Engineer: The target is an FCP1 homology domain-containing protein from Dikarya, possibly just one domain of it. Where does our antibody Fv sit?

Analyst: On helices and adjoining loops that mix hydrophobic and charged side chains. All structures and binding effects here are computed, with none tested experimentally.

Engineer: The target sequence is MVEVILNGRSMLYHVYKRPFVDYFLRKVSGWYTLVIFTASMQEYADPVIDWLDGGRGLFSRRFFRESCTQQQGGSYSKDLALVDEDLRRICLIDNSPISYSNHPANGIPIEGWISDPSDEALLDLLPVLDSLRFATDVRRILGIRGF

The starting Fv, numbered sequentially along each chain, is VH: QVQLVQSGAEVKKPGASVKVSCKASGYTSRKDYNSWVRQAPGQGLEWMGVILFFFYTKYAQKLQGRVTMTTDTSTSTAYMELRSLRSDDTAVYYCARGKYSYLDVWGQGTTVTVSS VL: DIQMTQSPSSLSASVGDRVTITCRASEDIFRILSWYQQKPGKAPKLLIYAASKLHTGVPSRFSGSGSGTDFTLTISSLQPEDFATYYCQQFDDPLTFGQGTKLEIK

Predicted complex (target, then binder):
Amino acid sequence: MVEVILNGRSMLYHVYKRPFVDYFLRKVSGWYTLVIFTASMQEYADPVIDWLDGGRGLFSRRFFRESCTQQQGGSYSKDLALVDEDLRRICLIDNSPISYSNHPANGIPIEGWISDPSDEALLDLLPVLDSLRFATDVRRILGIRGF
Amino acid sequence: QVQLVQSGAEVKKPGASVKVSCKASGYTSRKDYNSWVRQAPGQGLEWMGVILFFFYTKYAQKLQGRVTMTTDTSTSTAYMELRSLRSDDTAVYYCARGKYSYLDVWGQGTTVTVSS
Amino acid sequence: DIQMTQSPSSLSASVGDRVTITCRASEDIFRILSWYQQKPGKAPKLLIYAASKLHTGVPSRFSGSGSGTDFTLTISSLQPEDFATYYCQQFDDPLTFGQGTKLEIK
């Protein structure tokens, strides 16, 4: 589970990394241009993103709640066209299918995580992400059943 | 519970090819890795390669160009073909399945003997 | 390629002994390491995954530890059925096994 820490003196929450996230970021940063797209407010998200980044400059851009579209029921969708108009080379990893509902063929589902230390979901994404590096259109690969 | 049953032992001459099958029974996941591991007599385990889905493959560099791994999802069967056999390809060939970080189900092994 | 070096290559021990086997990776593999047991004529059997997680049905006398490059498999009280060869395996690019550690009865 990842908690946002905006004011270190006023926050009592522990911040935990999803298992293997540091390894995952090391591998994918060599393969992809990384973008953060979150429905969280910037004030809550930035400290966590900075902590995950560790001064490495992993993330080329950051999009926050104001860039999302609120849907019925309070969920948010993320318009990938804001990242790049050429959707052939973009994928979004998200635990909510509503997040990529504008571009369903560009979504890579992942289960949400709170605290399970045995979680390996990030590792399970690596073969798919490795294979997508060479696709001329990721949507053709992601449309195959089994993702 | 998944069980993996491999095809029977093979005796081959140098230069031939061998194709070992590995049939899964019980519940299977399309996200599980299908790995192949071999073991020469008296030697340790040697990873040969992996296939996930129908298109993601990775082979050990020393075997690149000589090995092909495929799957037939309609029969739940994985195949490993090794071509241009040499005497040092004599080994027990195992199929194994699991997740990215571990292999928890193993076949019984297929002995392939390459002799002139 | 990431090289996995096990130590020792072989060892002799008595029933009841505490046994430690090590595995060293040539590069940082985080905790992405598994341990296998193999008896003669049999397929390998998973003991430990993610460096320290015990696979279902594996006796609690087995434990694993380590991260980064140095990993340890420990058997706290050796039983007769534990005499076997043990392998570590890493899953970073490309996947490789250690050369094995043969555990023999003294």

Residues marked VH or VL are the binder's, and the rest are the target's. Would you expect VL K53R to destabilise the complex?

Analyst: No, it is likely stabilised. In CDR-L2, lysine only rests against S118. Arginine keeps that contact and hydrogen-bonds to the P117 backbone, probably helped by its longer reach. This becomes the parent sequence.

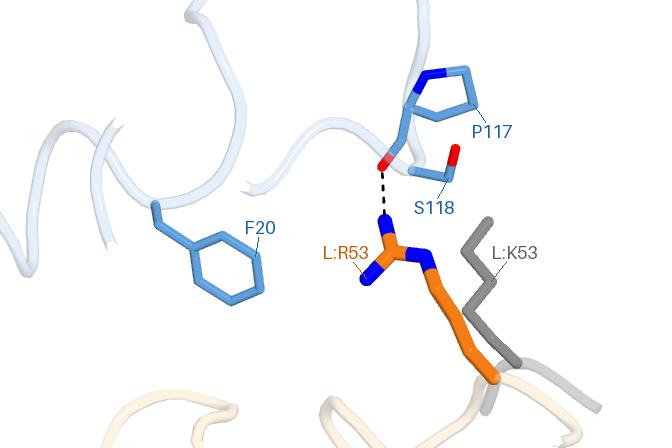
VL K53R near F20, P117 and S118, with the old side chain gray, the new one orange and target residues blue. These views use one predicted model apiece and draw its polar contacts as dashes; the text goes by what most predictions agree on, which may be fewer bonds.

Engineer: Is binding lower or higher after VH K99H?

Analyst: Lower, by prediction, so lysine stays. Both residues merely graze D124 from CDR-H3. Elsewhere, VH S101 loses its hydrogen bond to E120 while other contacts form, leaving the cause unclear.

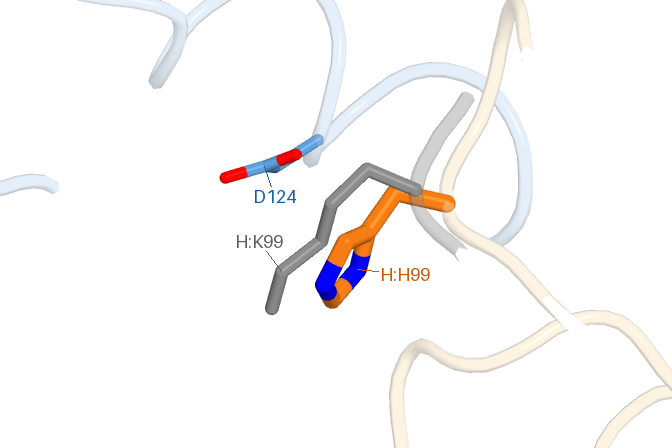
VH K99H near D124.

Engineer: Assess whether VL R31E damages binding.

Analyst: It doesn't; predicted binding improves. Either side chain lies against F20 from CDR-L1, so the benefit may be indirect. VL Y49 gains a hydrogen bond to E120 and VL R53 reaches F20, although hydrogen bonds from VH S101 and VL D28 disappear. The parent sequence takes this substitution.

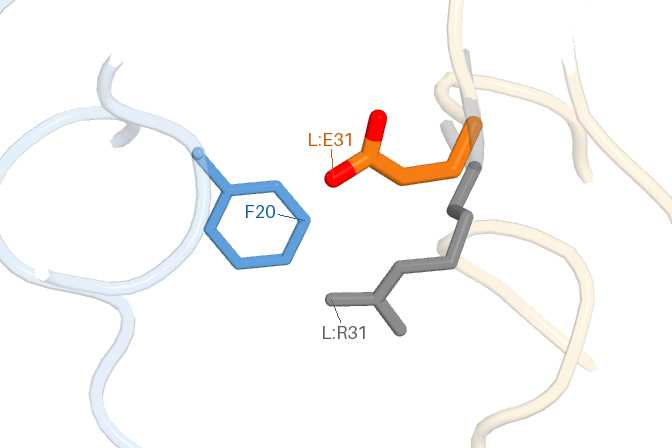
VL R31E beside F20.

Engineer: Which way does binding move with VH K99G, VH Y100F and VL D92G together?

Analyst: Sharply downward in the model, so none is kept. VH Y100 and VL D92, in the two CDR3 loops, both hydrogen-bond to Y23, and VL D92 forms a salt bridge with K27. Phenylalanine retains hydrophobic contact but lacks the hydroxyl, and neither glycine holds the target. Stripping that polar network plausibly hurts, though no single substitution can be blamed.

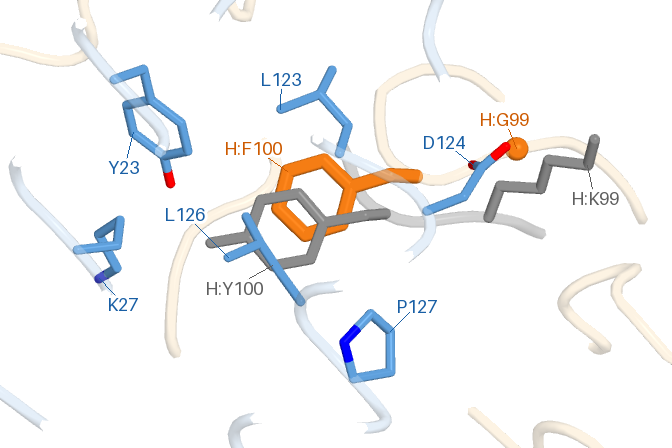
VH Y100F and VH K99G with Y23, K27, L123, D124, L126 and P127.

Engineer: Categorise VH K31L by its effect on affinity.

Analyst: Predicted affinity-neutral. This CDR-H1 lysine only brushes G146, and leucine finds no lasting contact. VH Y100 switches its hydrogen bond from Y23 to D130 at no apparent net cost. The parent sequence stands.

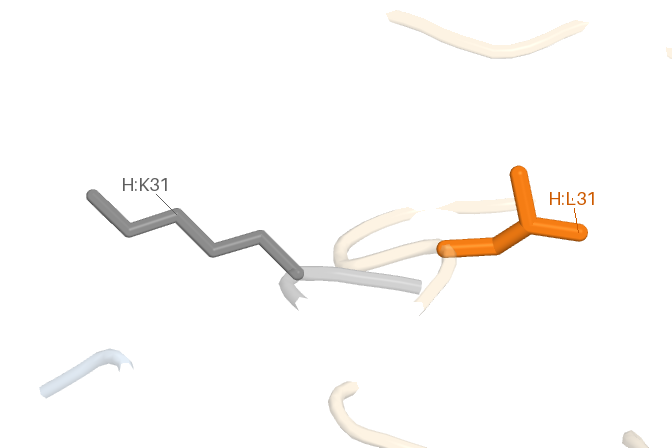
VH K31L, with the old binder overlaid on the new pose and no target residue close enough to draw.

Engineer: Would ordering VH K99R give me a better binder?

Analyst: No, the prediction is an equivalent one. Arginine turns lysine's glancing contact with D124 into a salt bridge, perhaps paying as much to shed water as it gains. Lysine is retained.

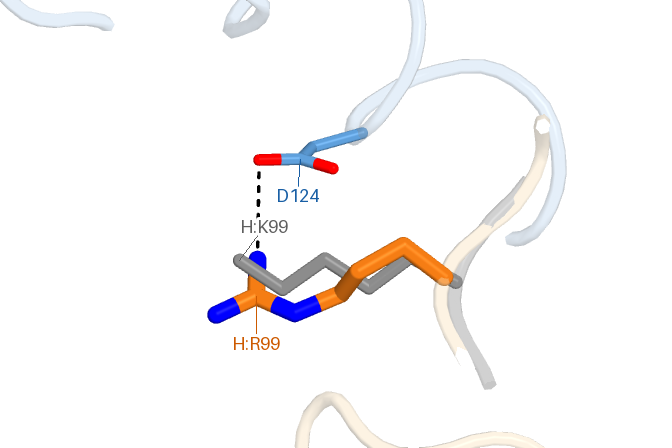
VH K99R beside D124.

Engineer: Would you expect VH Y100D to destabilise the complex?

Analyst: Yes, it is likely destabilised. Tyrosine hydrogen-bonds to Y23 and lies against Y23, L126 and P127, whereas aspartate touches only L126. VL D92 also loses its bond to Y23. A short, charged side chain seems ill-suited to this hydrophobic patch, and tyrosine stays.

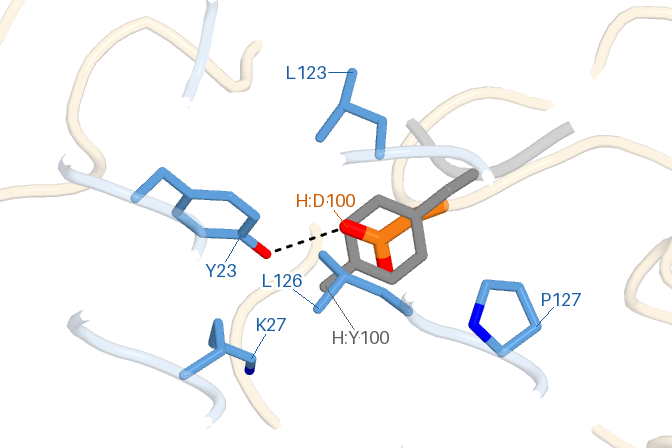
VH Y100D with Y23, K27, L123, L126 and P127.

Engineer: Does VH R30H lower or raise binding?

Analyst: Neither; it is modelled as essentially the same. The CDR-H1 arginine has no stable contact here, while histidine meets G146 and F147 and hydrogen-bonds to the G146 backbone. Loss of the VL D92 bond to Y23 may offset that. We keep the parent sequence.

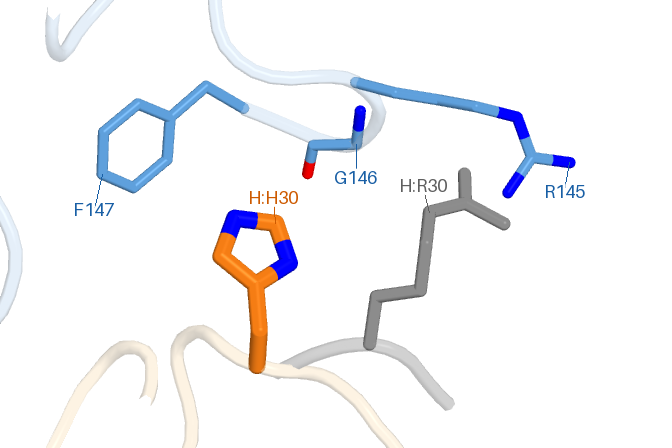
VH R30H near R145, G146 and F147, with the old binder overlaid on the new pose.

Engineer: Assess whether combining VH Y33F, VH Y102S and VL A50F damages binding.

Analyst: It does; predicted binding suffers, and all are dropped. VH F33 still meets P127, while VH S102 gives up a faint touch on E120. In CDR-L2, VL F50 extends alanine's F20 contact to E120 and L123, but VL Y49 loses its E120 bond and VL R53 leaves F20. The added bulk may crowd those neighbours, though this variant cannot isolate that.

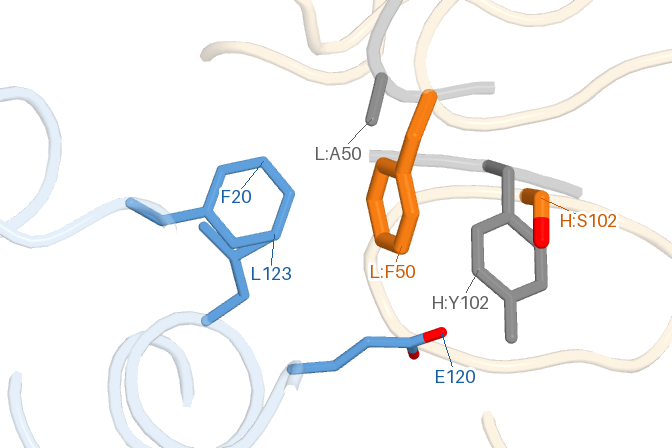
VL A50F and VH Y102S with F20, E120 and L123.

Engineer: For VH Y56F, VH S101P and VL P94G together, indicate the direction of any change.

Analyst: Upward: computed binding improves. In CDR-H2, VH F56 gives up tyrosine's hydrogen bond to D130 but adds F134 to its contacts with D130 and S131. VH P101 sits against L123, which serine hardly reached. VL position 94 stays off the target, while nearby VL D92 gains contacts with Y23 and K27. Better hydrophobic fit may contribute, but the credit belongs to the set, which enters the parent sequence.

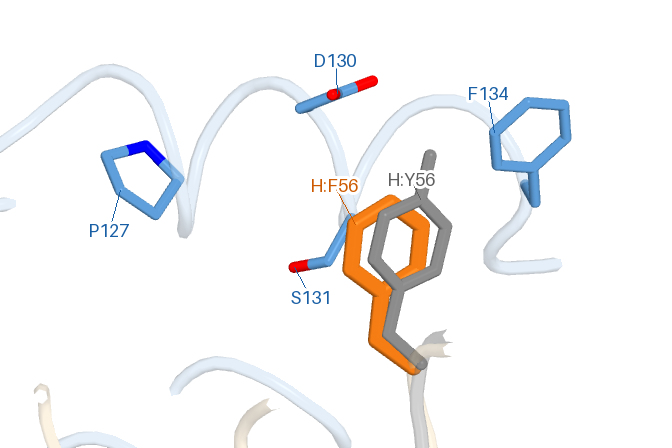
VH Y56F with P127, D130, S131 and F134.

Engineer: Categorise the combination of VH Y33F, VH P101T and VL D28P.

Analyst: Affinity-reducing, by prediction, so it is discarded. VH position 33 loses P127, threonine only skims Y23 and L123, and VL position 28 loses its backbone hydrogen bond to R26. Both hydrogen bonds to Y23 vanish too. The damage appears spread across several loops.

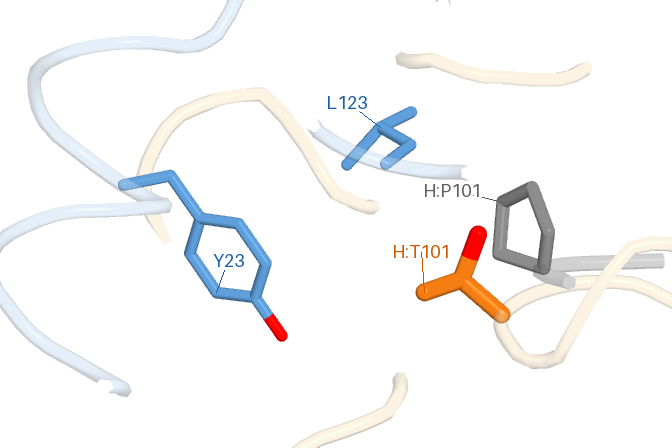
VH P101T near Y23 and L123.

Engineer: Would ordering VL R53Y give me a better binder?

Analyst: No, a worse one is predicted. In the current parent sequence, arginine touches F20 and S118, hydrogen-bonds to the backbone of P117, S118 and D119, and forms a salt bridge with E120. Tyrosine keeps only F20, presumably because it lacks the charge and multiple donors. Arginine stays.

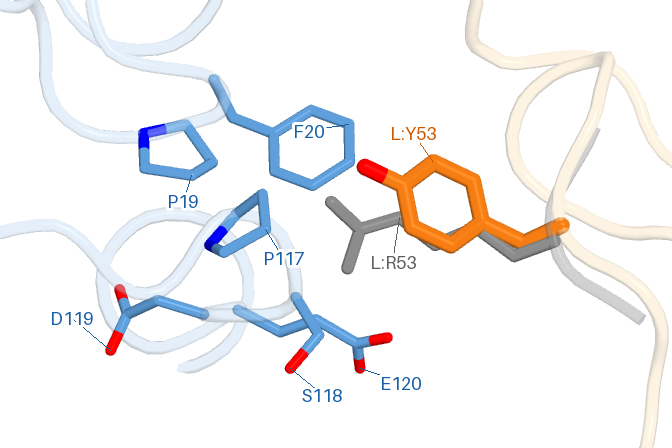
VL R53Y with F20 and the P117 to E120 stretch.

Engineer: Would you expect VH L52Y, VH F56M and VH Y100E together to destabilise the complex?

Analyst: Yes, likely by a large margin, so none carries forward. VH Y52 meets P127 as leucine does, but methionine retains only S131, losing D130 and F134. Glutamate keeps L126 while losing L123, P127 and the Y23 bond. That echoes the aspartate variant, although the other substitutions may share responsibility.

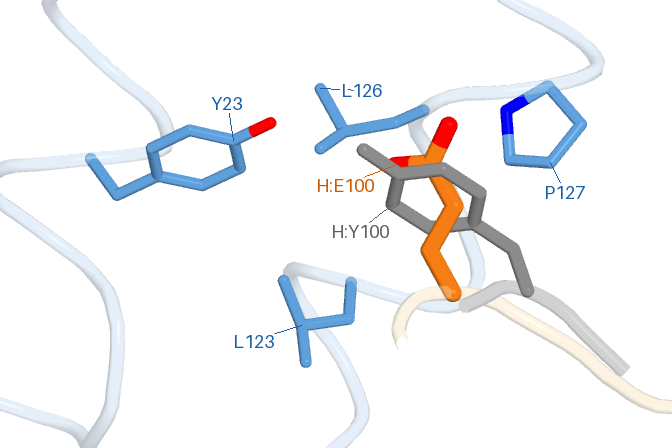
VH Y100E with Y23, L123, L126 and P127.

Engineer: Is binding lower or higher after VH L103I?

Analyst: Neither, according to the model. Both isomers stay off the target at this CDR-H3 position, so there is little to change. Leucine remains.

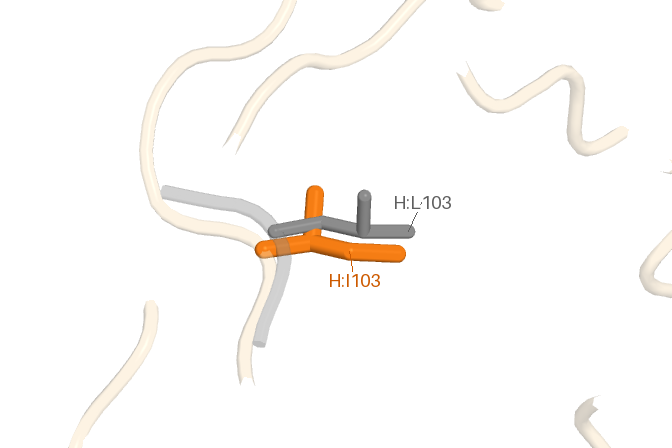
VH L103I, with no target residue close enough to draw.

Engineer: Assess whether VH F56T damages binding.

Analyst: It doesn't; predicted binding holds steady. Threonine trades the ring's contacts with D130, S131 and F134 for a hydrogen bond to S131, and the VH K58 salt bridge to D130 lapses. An aromatic ring seems optional here, but with no gain, phenylalanine stays.

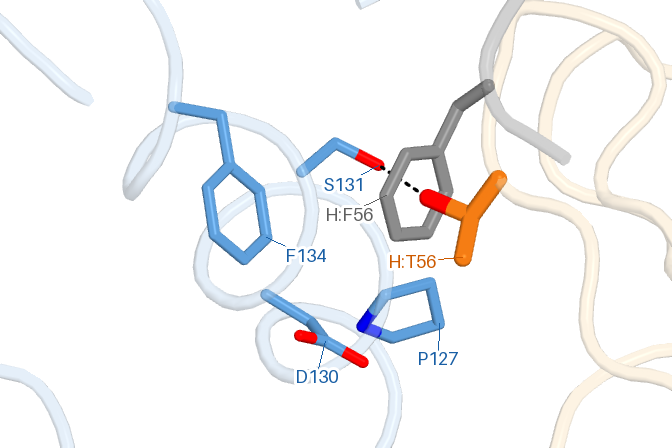
VH F56T with P127, D130, S131 and F134.

Engineer: Which direction does binding take with VL R53M?

Analyst: Downward: modelled binding deteriorates. Methionine is long but uncharged and has no side-chain donor, and it keeps none of arginine's contacts. Length alone is apparently insufficient, so the parent sequence is unchanged.

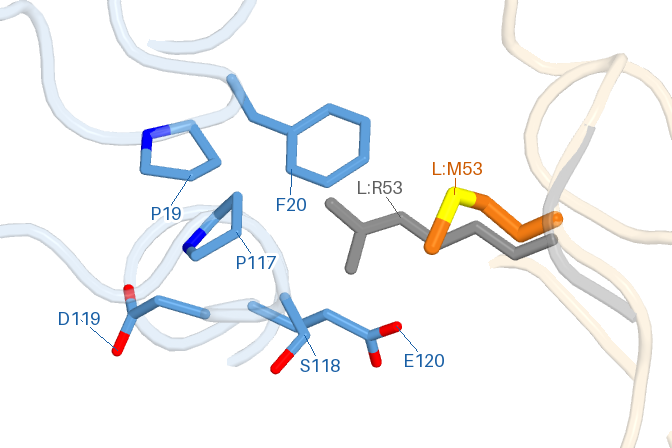
VL R53M with F20 and the P117 to E120 stretch.

Engineer: Which design comes out best overall?

Analyst: The one carrying VL K53R, R31E and P94G with VH Y56F and S101P. It is predicted to bind far better than the start, with a confidently modelled interface.

Its sequence is VH: QVQLVQSGAEVKKPGASVKVSCKASGYTSRKDYNSWVRQAPGQGLEWMGVILFFFFTKYAQKLQGRVTMTTDTSTSTAYMELRSLRSDDTAVYYCARGKYPYLDVWGQGTTVTVSS VL: DIQMTQSPSSLSASVGDRVTITCRASEDIFEILSWYQQKPGKAPKLLIYAASRLHTGVPSRFSGSGSGTDFTLTISSLQPEDFATYYCQQFDDGLTFGQGTKLEIK

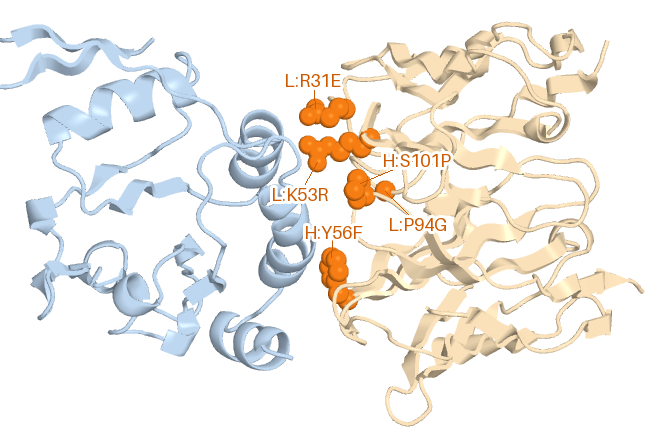
The final complex, with the target pale blue, the binder pale orange and side chains that differ from the start as orange spheres.

Engineer: What does this target want from a binder?

Analyst: The predictions favor arginine at VL 53, donating hydrogen bonds to the P117 to D119 backbone and pairing with E120. They favor tyrosine at VH 100, covering L123, L126 and P127 and bonding to Y23, and glutamate over arginine at VL 31. VL D92 addresses Y23 and K27, and VH P101 meets L123, though both are varied only in combinations.

Further hydrophobic contact comes from VL F30 at Y23, VH Y33 and L52 at P127, and VH F53 and F55 at V128, F147 and I141. VH 56 accepts phenylalanine or threonine. The predictions argue against acidic residues at VH 100, histidine at VH 99, tyrosine or methionine at VL 53, and removing both hydrogen-bonding groups that face Y23.